# Nanobody swaps against a bacteriophage protein

The target was a bacteriophage protein, or possibly one domain of it: MTALTADRNTPQRSGDNRSFPVKGATTVFAGAMVALDPTGMLVPASATATLKIVGRNERQIVNAGADGSVRADVKTGIFRFANSASTDVIALADIGSDCYAVDDQTVAKTSNSSARPVAGTIFDVDDQGVWVKFS

The starting nanobody (VHH), numbered sequentially like the target, was: QVQLVESGGGLVQPGGSLRLSCAASGFTFSDYNMNWYRQVPGQGLEWVTSILDDGGTLYADSVKGRFTVSRDNPKSTVSLQMNSLKPEDTGVYYCMAFRYYDFQNQHWGQGTQVTVSS

Predicted structure:
Amino acid sequence: MTALTADRNTPQRSGDNRSFPVKGATTVFAGAMVALDPTGMLVPASATATLKIVGRNERQIVNAGADGSVRADVKTGIFRFANSASTDVIALADIGSDCYAVDDQTVAKTSNSSARPVAGTIFDVDDQGVWVKFS
Amino acid sequence: QVQLVESGGGLVQPGGSLRLSCAASGFTFSDYNMNWYRQVPGQGLEWVTSILDDGGTLYADSVKGRFTVSRDNPKSTVSLQMNSLKPEDTGVYYCMAFRYYDFQNQHWGQGTQVTVSS
């Protein structure tokens, strides 16, 4: 592998929208925070350590069939989700740190001893919720 | 090219055992979650077990305690030890590799037949 000696036509694509196969017997709601399970199937976010959060689901999808029989569109970006209560409340001082998924609409300050997957980076916090950055 | 090749299938009596193997090539094996699915006659594709890139394992309720998944990263292989086999375990077993955030994020083998019959 050598360094370039001429210009390279490097392809680009939009990086904010991806399509994922949906897990069987699963509904993902529009606006939900969604994740991939270990088989690469899309499920609603939950406090399940093996999940990898991938963004906000754009349209309700109902998969009554086998794994991957339908697909959903998922967007990255900055979206507002519900804050947690009590000791897991996210505050302004937490901006720039990771937050963790409690369910498909709620984020928390801590991983609850690694039980919660990382949701994203805390971009901002207000009285309506937490602005979470998915990249 | 990515290739997954399953082997070890066959005919076995109820209560017997089989060990399936999946040989992988064309990708960085240690980065991938490895999965076993089965196609049961007259039914859809069913998830059986997963072994994550960190070695963690997950099992469908129907196989817990009877099946054991393992991986050998230096040899780029995943194995499925199937014990106490039942007729309902009959099907074509597929190996599948998944890496989070891959553009083409699932790779499937061709399958190996397992038949549990007296």

All structures and binding outcomes here were predicted by computation, with no measured affinities behind them.

Mutant 1. With p.Asn33Phe in CDR1, the nanobody was predicted to bind more weakly than the starting design. Asn33 had made a hydrogen bond to the backbone of target Pro38. The model could not place the mutant reliably, so its new contacts were unknown, but a phenyl ring cannot supply that bond, which may explain the loss. The starting sequence remained the working design.

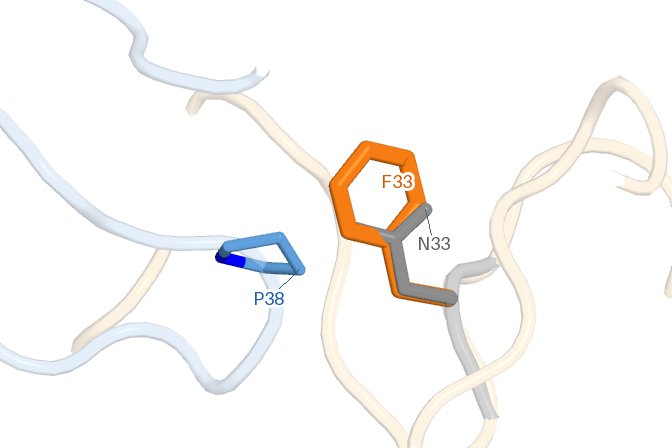
Close-up of p.Asn33Phe and target Pro38, overlaid on the earlier pose, with the old side chain in gray, the new one in orange and the target in blue. These views use one predicted model apiece and draw its polar contacts as dashes; the discussion ignores those that don't recur across predictions.

Mutant 2. The framework swap p.Leu58Glu made binding less likely, by the model. Leu58 had rested against target Pro38, and no dependable pose emerged with glutamate there. A charged carboxylate was probably a poor substitute for leucine beside the nonpolar proline ring. The swap was dropped.

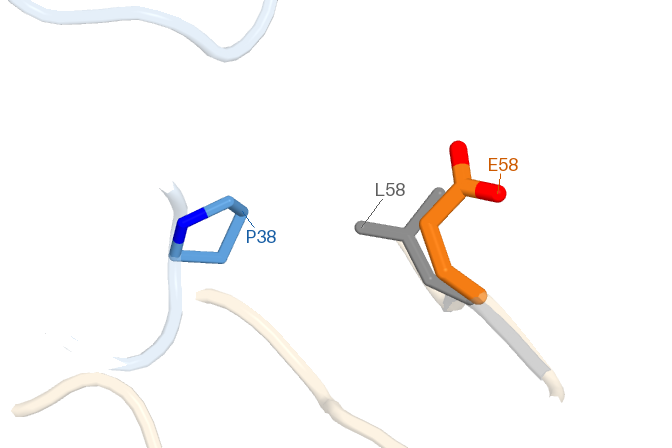
The p.Leu58Glu swap beside target Pro38, overlaid on the earlier pose.

Mutant 3. In CDR3, p.Gln106Lys weakened predicted binding and was not kept. Gln106 had formed a hydrogen bond with the backbone of target Thr39, whereas the contacts of lysine could not be established. Lysine can also donate hydrogen bonds, so its positive charge or longer reach may have been the difficulty.

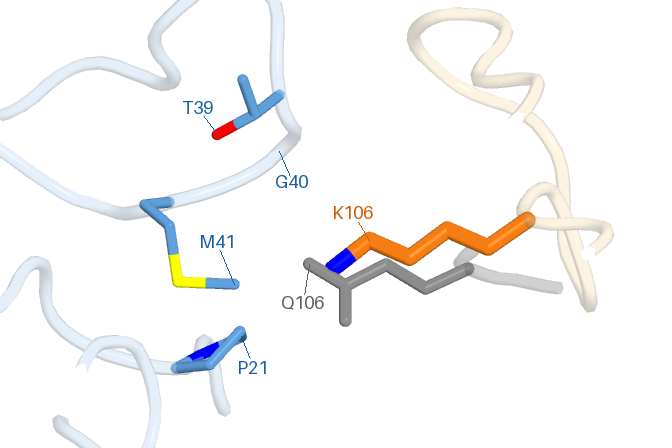
The p.Gln106Lys swap with target Pro21, Thr39, Gly40 and Met41.

Mutant 4. The p.Leu58Tyr mutant was predicted to bind more weakly than the working design. Its placement was too uncertain to show whether tyrosine preserved the contact with target Pro38. Together with the glutamate result, this suggested that a moderately sized aliphatic side chain suited the spot better than a charged or bulky aromatic one. Leu58 stayed.

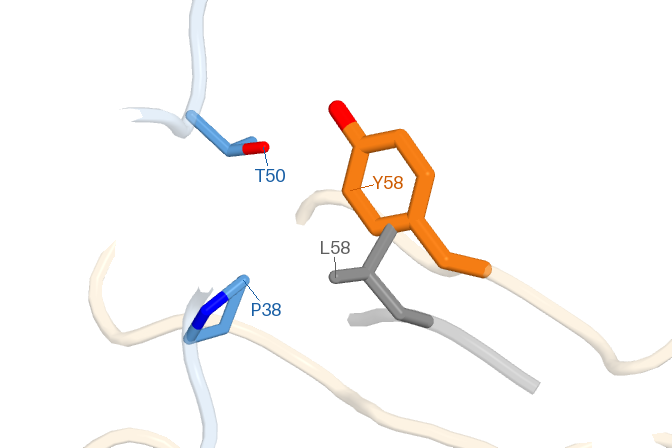
The p.Leu58Tyr swap with target Pro38 and Thr50.

Mutant 5. The model rated p.Phe103Asp, in CDR3, as less likely to bind. Phe103 had made no consistent contact with the target, and the aspartate mutant had no reliable binding geometry. The swap exchanged a hydrophobic ring for a negative charge, but the contacts did not explain the result. It was discarded.

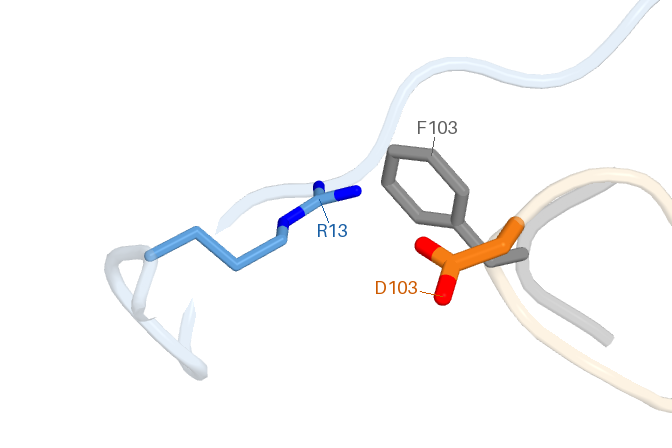
The p.Phe103Asp swap, shown with target Arg13.

Mutant 6. For p.Leu52Met in CDR2, the prediction was weaker binding. Leu52 had lain against target Pro38 and Thr50; where methionine would sit remained unclear. Since both side chains are hydrophobic, the branched shape of leucine may have fitted this surface better than a longer, more flexible chain. The working design kept Leu52.

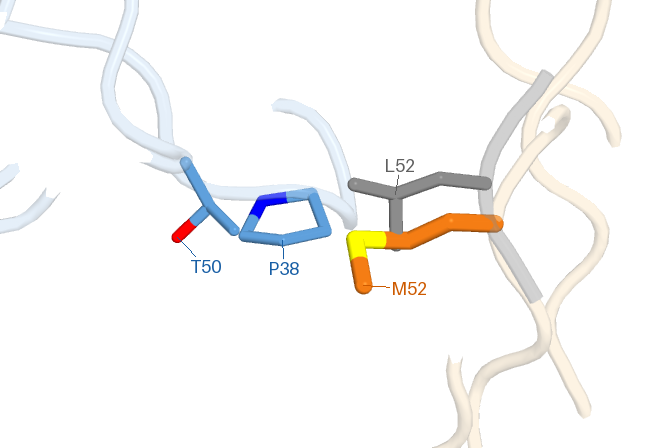
The p.Leu52Met swap with target Pro38 and Thr50.

Mutant 7. The CDR3 swap p.Tyr100Asn left the nanobody less likely to bind, according to the model. Tyr100 had pressed against target Leu36 and Lys52 while hydrogen bonding to the backbone of Thr50. No trustworthy pose was found for the mutant. Asparagine, although polar, probably lacked the length and surface to do both jobs, and it was not adopted.

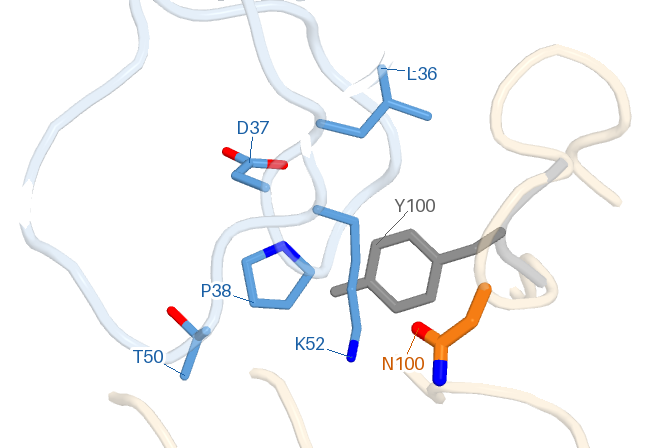
The p.Tyr100Asn swap on the earlier pose, among target Leu36, Asp37, Pro38, Thr50 and Lys52.

Mutant 8. Weaker binding was predicted for p.Phe98Ile, also in CDR3. The Phe98 ring had covered target Leu36, Pro38, Thr39 and Gly40, while the isoleucine mutant could not be positioned with confidence. Hydrophobicity alone seemed insufficient, perhaps because a smaller, branched side chain could not span the same stretch. Phe98 was retained.

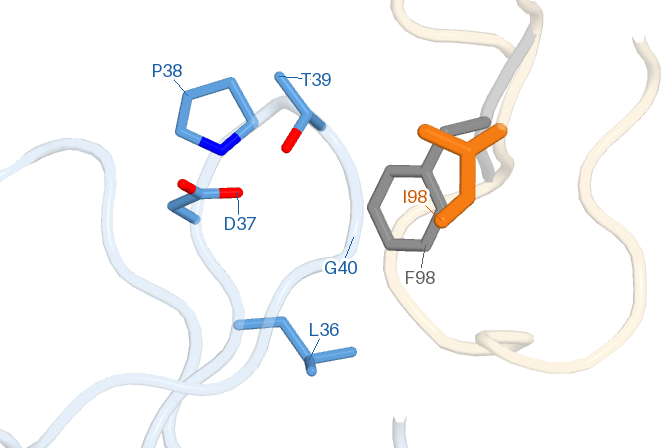
The p.Phe98Ile swap on the earlier pose, with target Leu36 through Gly40.

Mutant 9. With p.Tyr100Lys, modelled binding was weaker than in the working design. The new contacts were unresolved. Lysine is long but, like asparagine, has no flat ring to lay against target Leu36 and Lys52, and its charge may also have been unwelcome near Lys52. Tyr100 stayed in place.

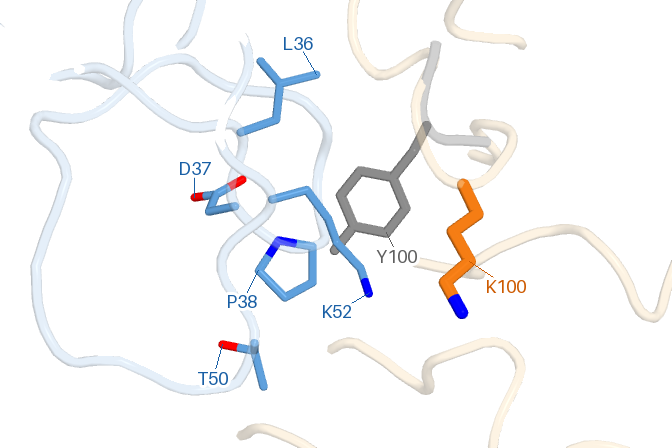
The p.Tyr100Lys swap on the earlier pose, among target Leu36, Asp37, Pro38, Thr50 and Lys52.

Mutant 10. By the model, p.Phe103Lys lowered the likelihood of binding, and it was set aside. Phe103 had no stable target contact to lose and the mutant gave no dependable pose, so contacts again offered no explanation. That both aspartate and lysine fared worse suggested that charge of either sign was poorly tolerated here.

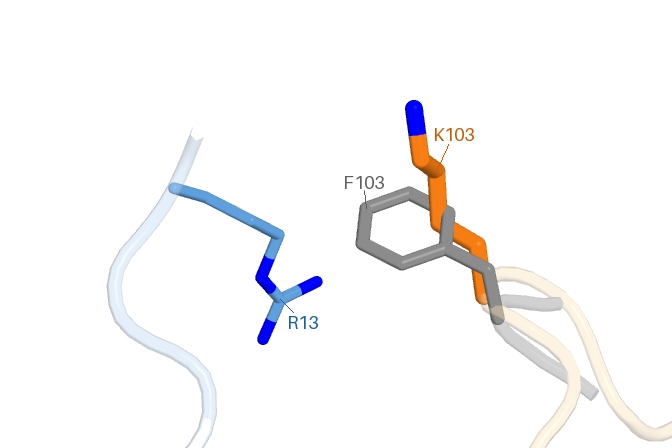
The p.Phe103Lys swap on the earlier pose, shown with target Arg13.

Mutant 11. The p.Gln106Met mutant was predicted to bind more tightly. The glutamine hydrogen bond to the backbone of target Thr39 gave way to methionine packing against Gly40 and Met41. Elsewhere, nanobody Tyr101 gained a contact with target Lys52. A flexible, uncharged side chain with more nonpolar surface apparently suited this patch better than glutamine or lysine. This mutant became the working design.

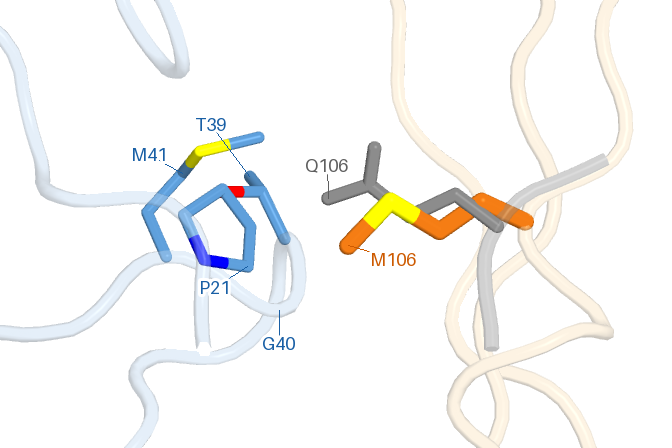
The p.Gln106Met swap with target Pro21, Thr39, Gly40 and Met41.

Mutant 12. Adding p.Arg99Thr in CDR3 made binding more likely, by the model. Neither arginine nor threonine held a consistent target contact. Elsewhere, packing was lost between nanobody Trp47 and target Thr39, nanobody Tyr100 and target Pro38, and nanobody Tyr101 and target Lys52. The contacts therefore did not account for the gain, though an effect on loop shape or charge was possible. Thr99 was carried forward with Met106.

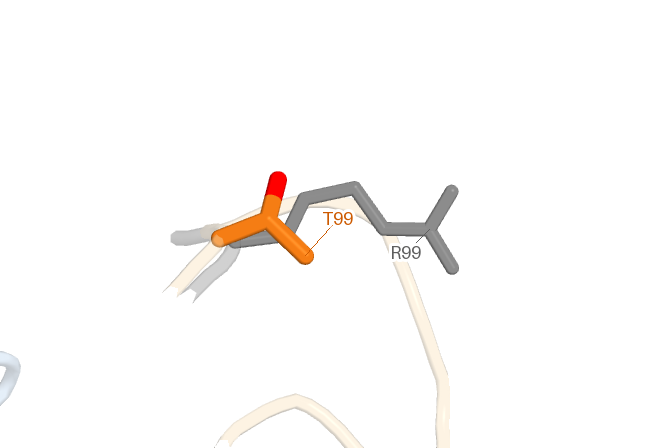
The p.Arg99Thr swap, with no target residue near enough to draw.

Mutant 13. Tighter binding was predicted for p.Phe103Pro. Where phenylalanine had lacked a steady partner, proline just grazed target Arg18, Phe20 and Leu36, and nanobody Tyr100 gained packing against target Asp37. The compact, uncharged ring may have suited this partly hydrophobic surface, or it may have helped by restricting the CDR3 backbone. Pro103 entered the working design.

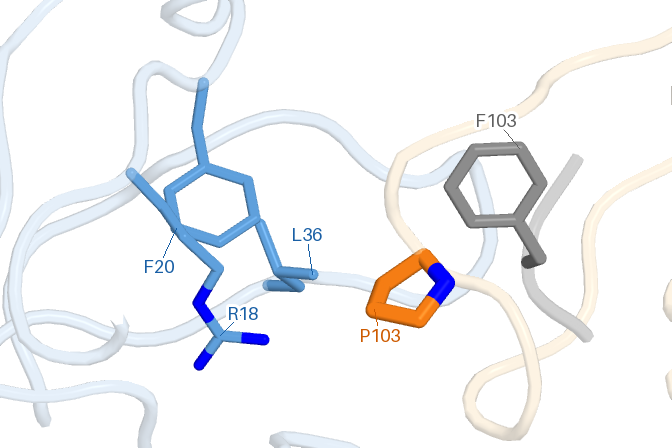
The p.Phe103Pro swap with target Arg18, Phe20 and Leu36, the previous nanobody overlaid on the new pose.

Mutant 14. At the same position, p.Pro103Leu was predicted to bind more tightly than the proline version. Leucine replaced those glancing contacts with packing against target Leu36, and nanobody Asn33 now also leaned on target Pro38. An aliphatic side chain with more reach than proline probably met Leu36 more fully, in a way the original phenyl ring had not. Leu103 was kept.

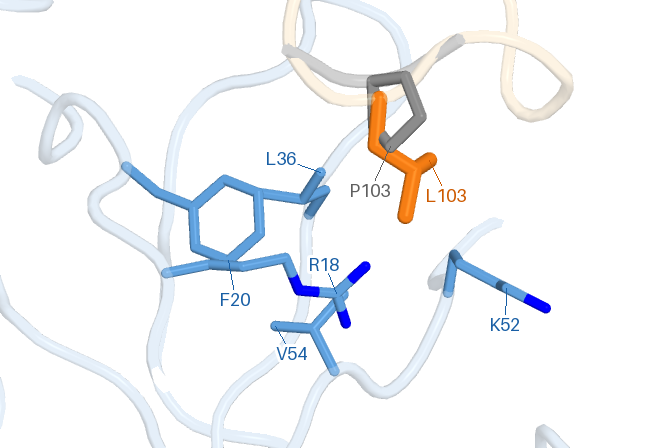
The p.Pro103Leu swap with target Arg18, Phe20, Leu36, Lys52 and Val54.

Mutant 15. The CDR1 swap p.Asn33Ile made predicted binding far weaker. Asn33 had both packed against target Pro38 and hydrogen bonded to its backbone, and the model found no credible placement for the mutant. Isoleucine, like phenylalanine, has no side-chain hydrogen bond donor, which pointed to that bond as the likely requirement. The swap was rejected.

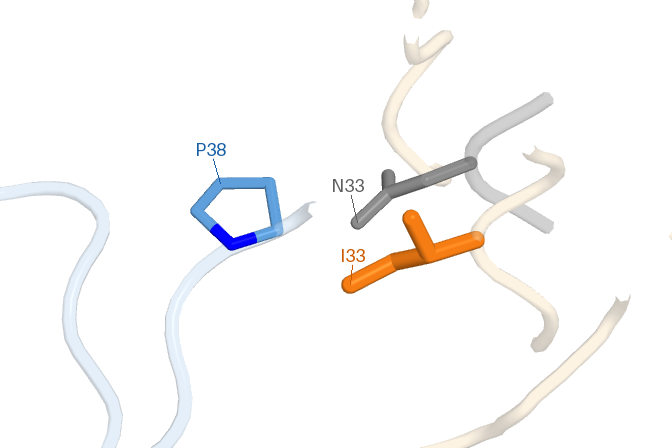
The p.Asn33Ile swap beside target Pro38.

The best design overall was mutant 14, carrying p.Arg99Thr + p.Phe103Leu + p.Gln106Met relative to the start. It was predicted to bind far more tightly than the starting nanobody, although confidence in its modelled interface was only moderate.

Its sequence was: QVQLVESGGGLVQPGGSLRLSCAASGFTFSDYNMNWYRQVPGQGLEWVTSILDDGGTLYADSVKGRFTVSRDNPKSTVSLQMNSLKPEDTGVYYCMAFTYYDLQNMHWGQGTQVTVSS

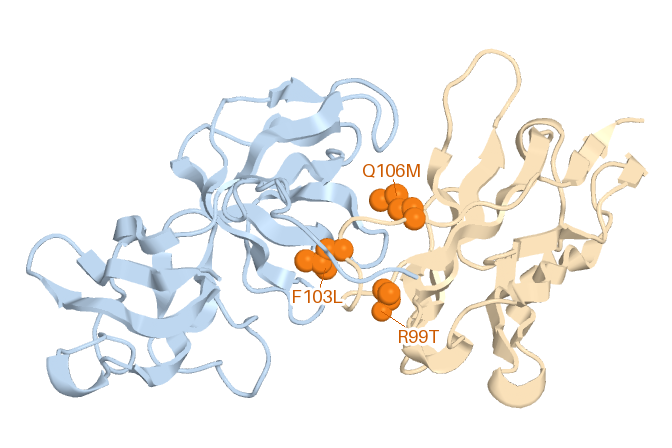
The whole final complex, with the target in pale blue, the nanobody in pale orange and the side chains that differ from the start as orange spheres.

The predictions favored a binder that surrounded the target's Pro38–Thr39 loop with nonpolar packing and a few well-placed hydrogen bonds. On the nanobody, they preferred a small hydrogen bond donor, Asn33, for the backbone of target Pro38, and branched Leu52 against target Pro38 and Thr50. Aromatic rings were preferred at nanobody Phe98, over target Pro38 to Gly40, and at Tyr100, which met target Leu36, Asp37 and Lys52 and bonded to the Asp37 and Thr50 backbones. Nanobody Asn35 and Met96 also touched target Thr39, and Tyr37 bonded to target Thr39 and Asp67, but these positions were never varied.

The predicted gains came from nonpolar, nonaromatic side chains in CDR3, with Leu103 against target Leu36 and Met106 against target Gly40 and Met41, and from Thr99, which had no steady contact. The model disfavored charge at nanobody positions 58, 100, 103 and 106, loss of the ring at 98 or 100, methionine at 52, tyrosine at 58, and hydrophobic replacements for Asn33.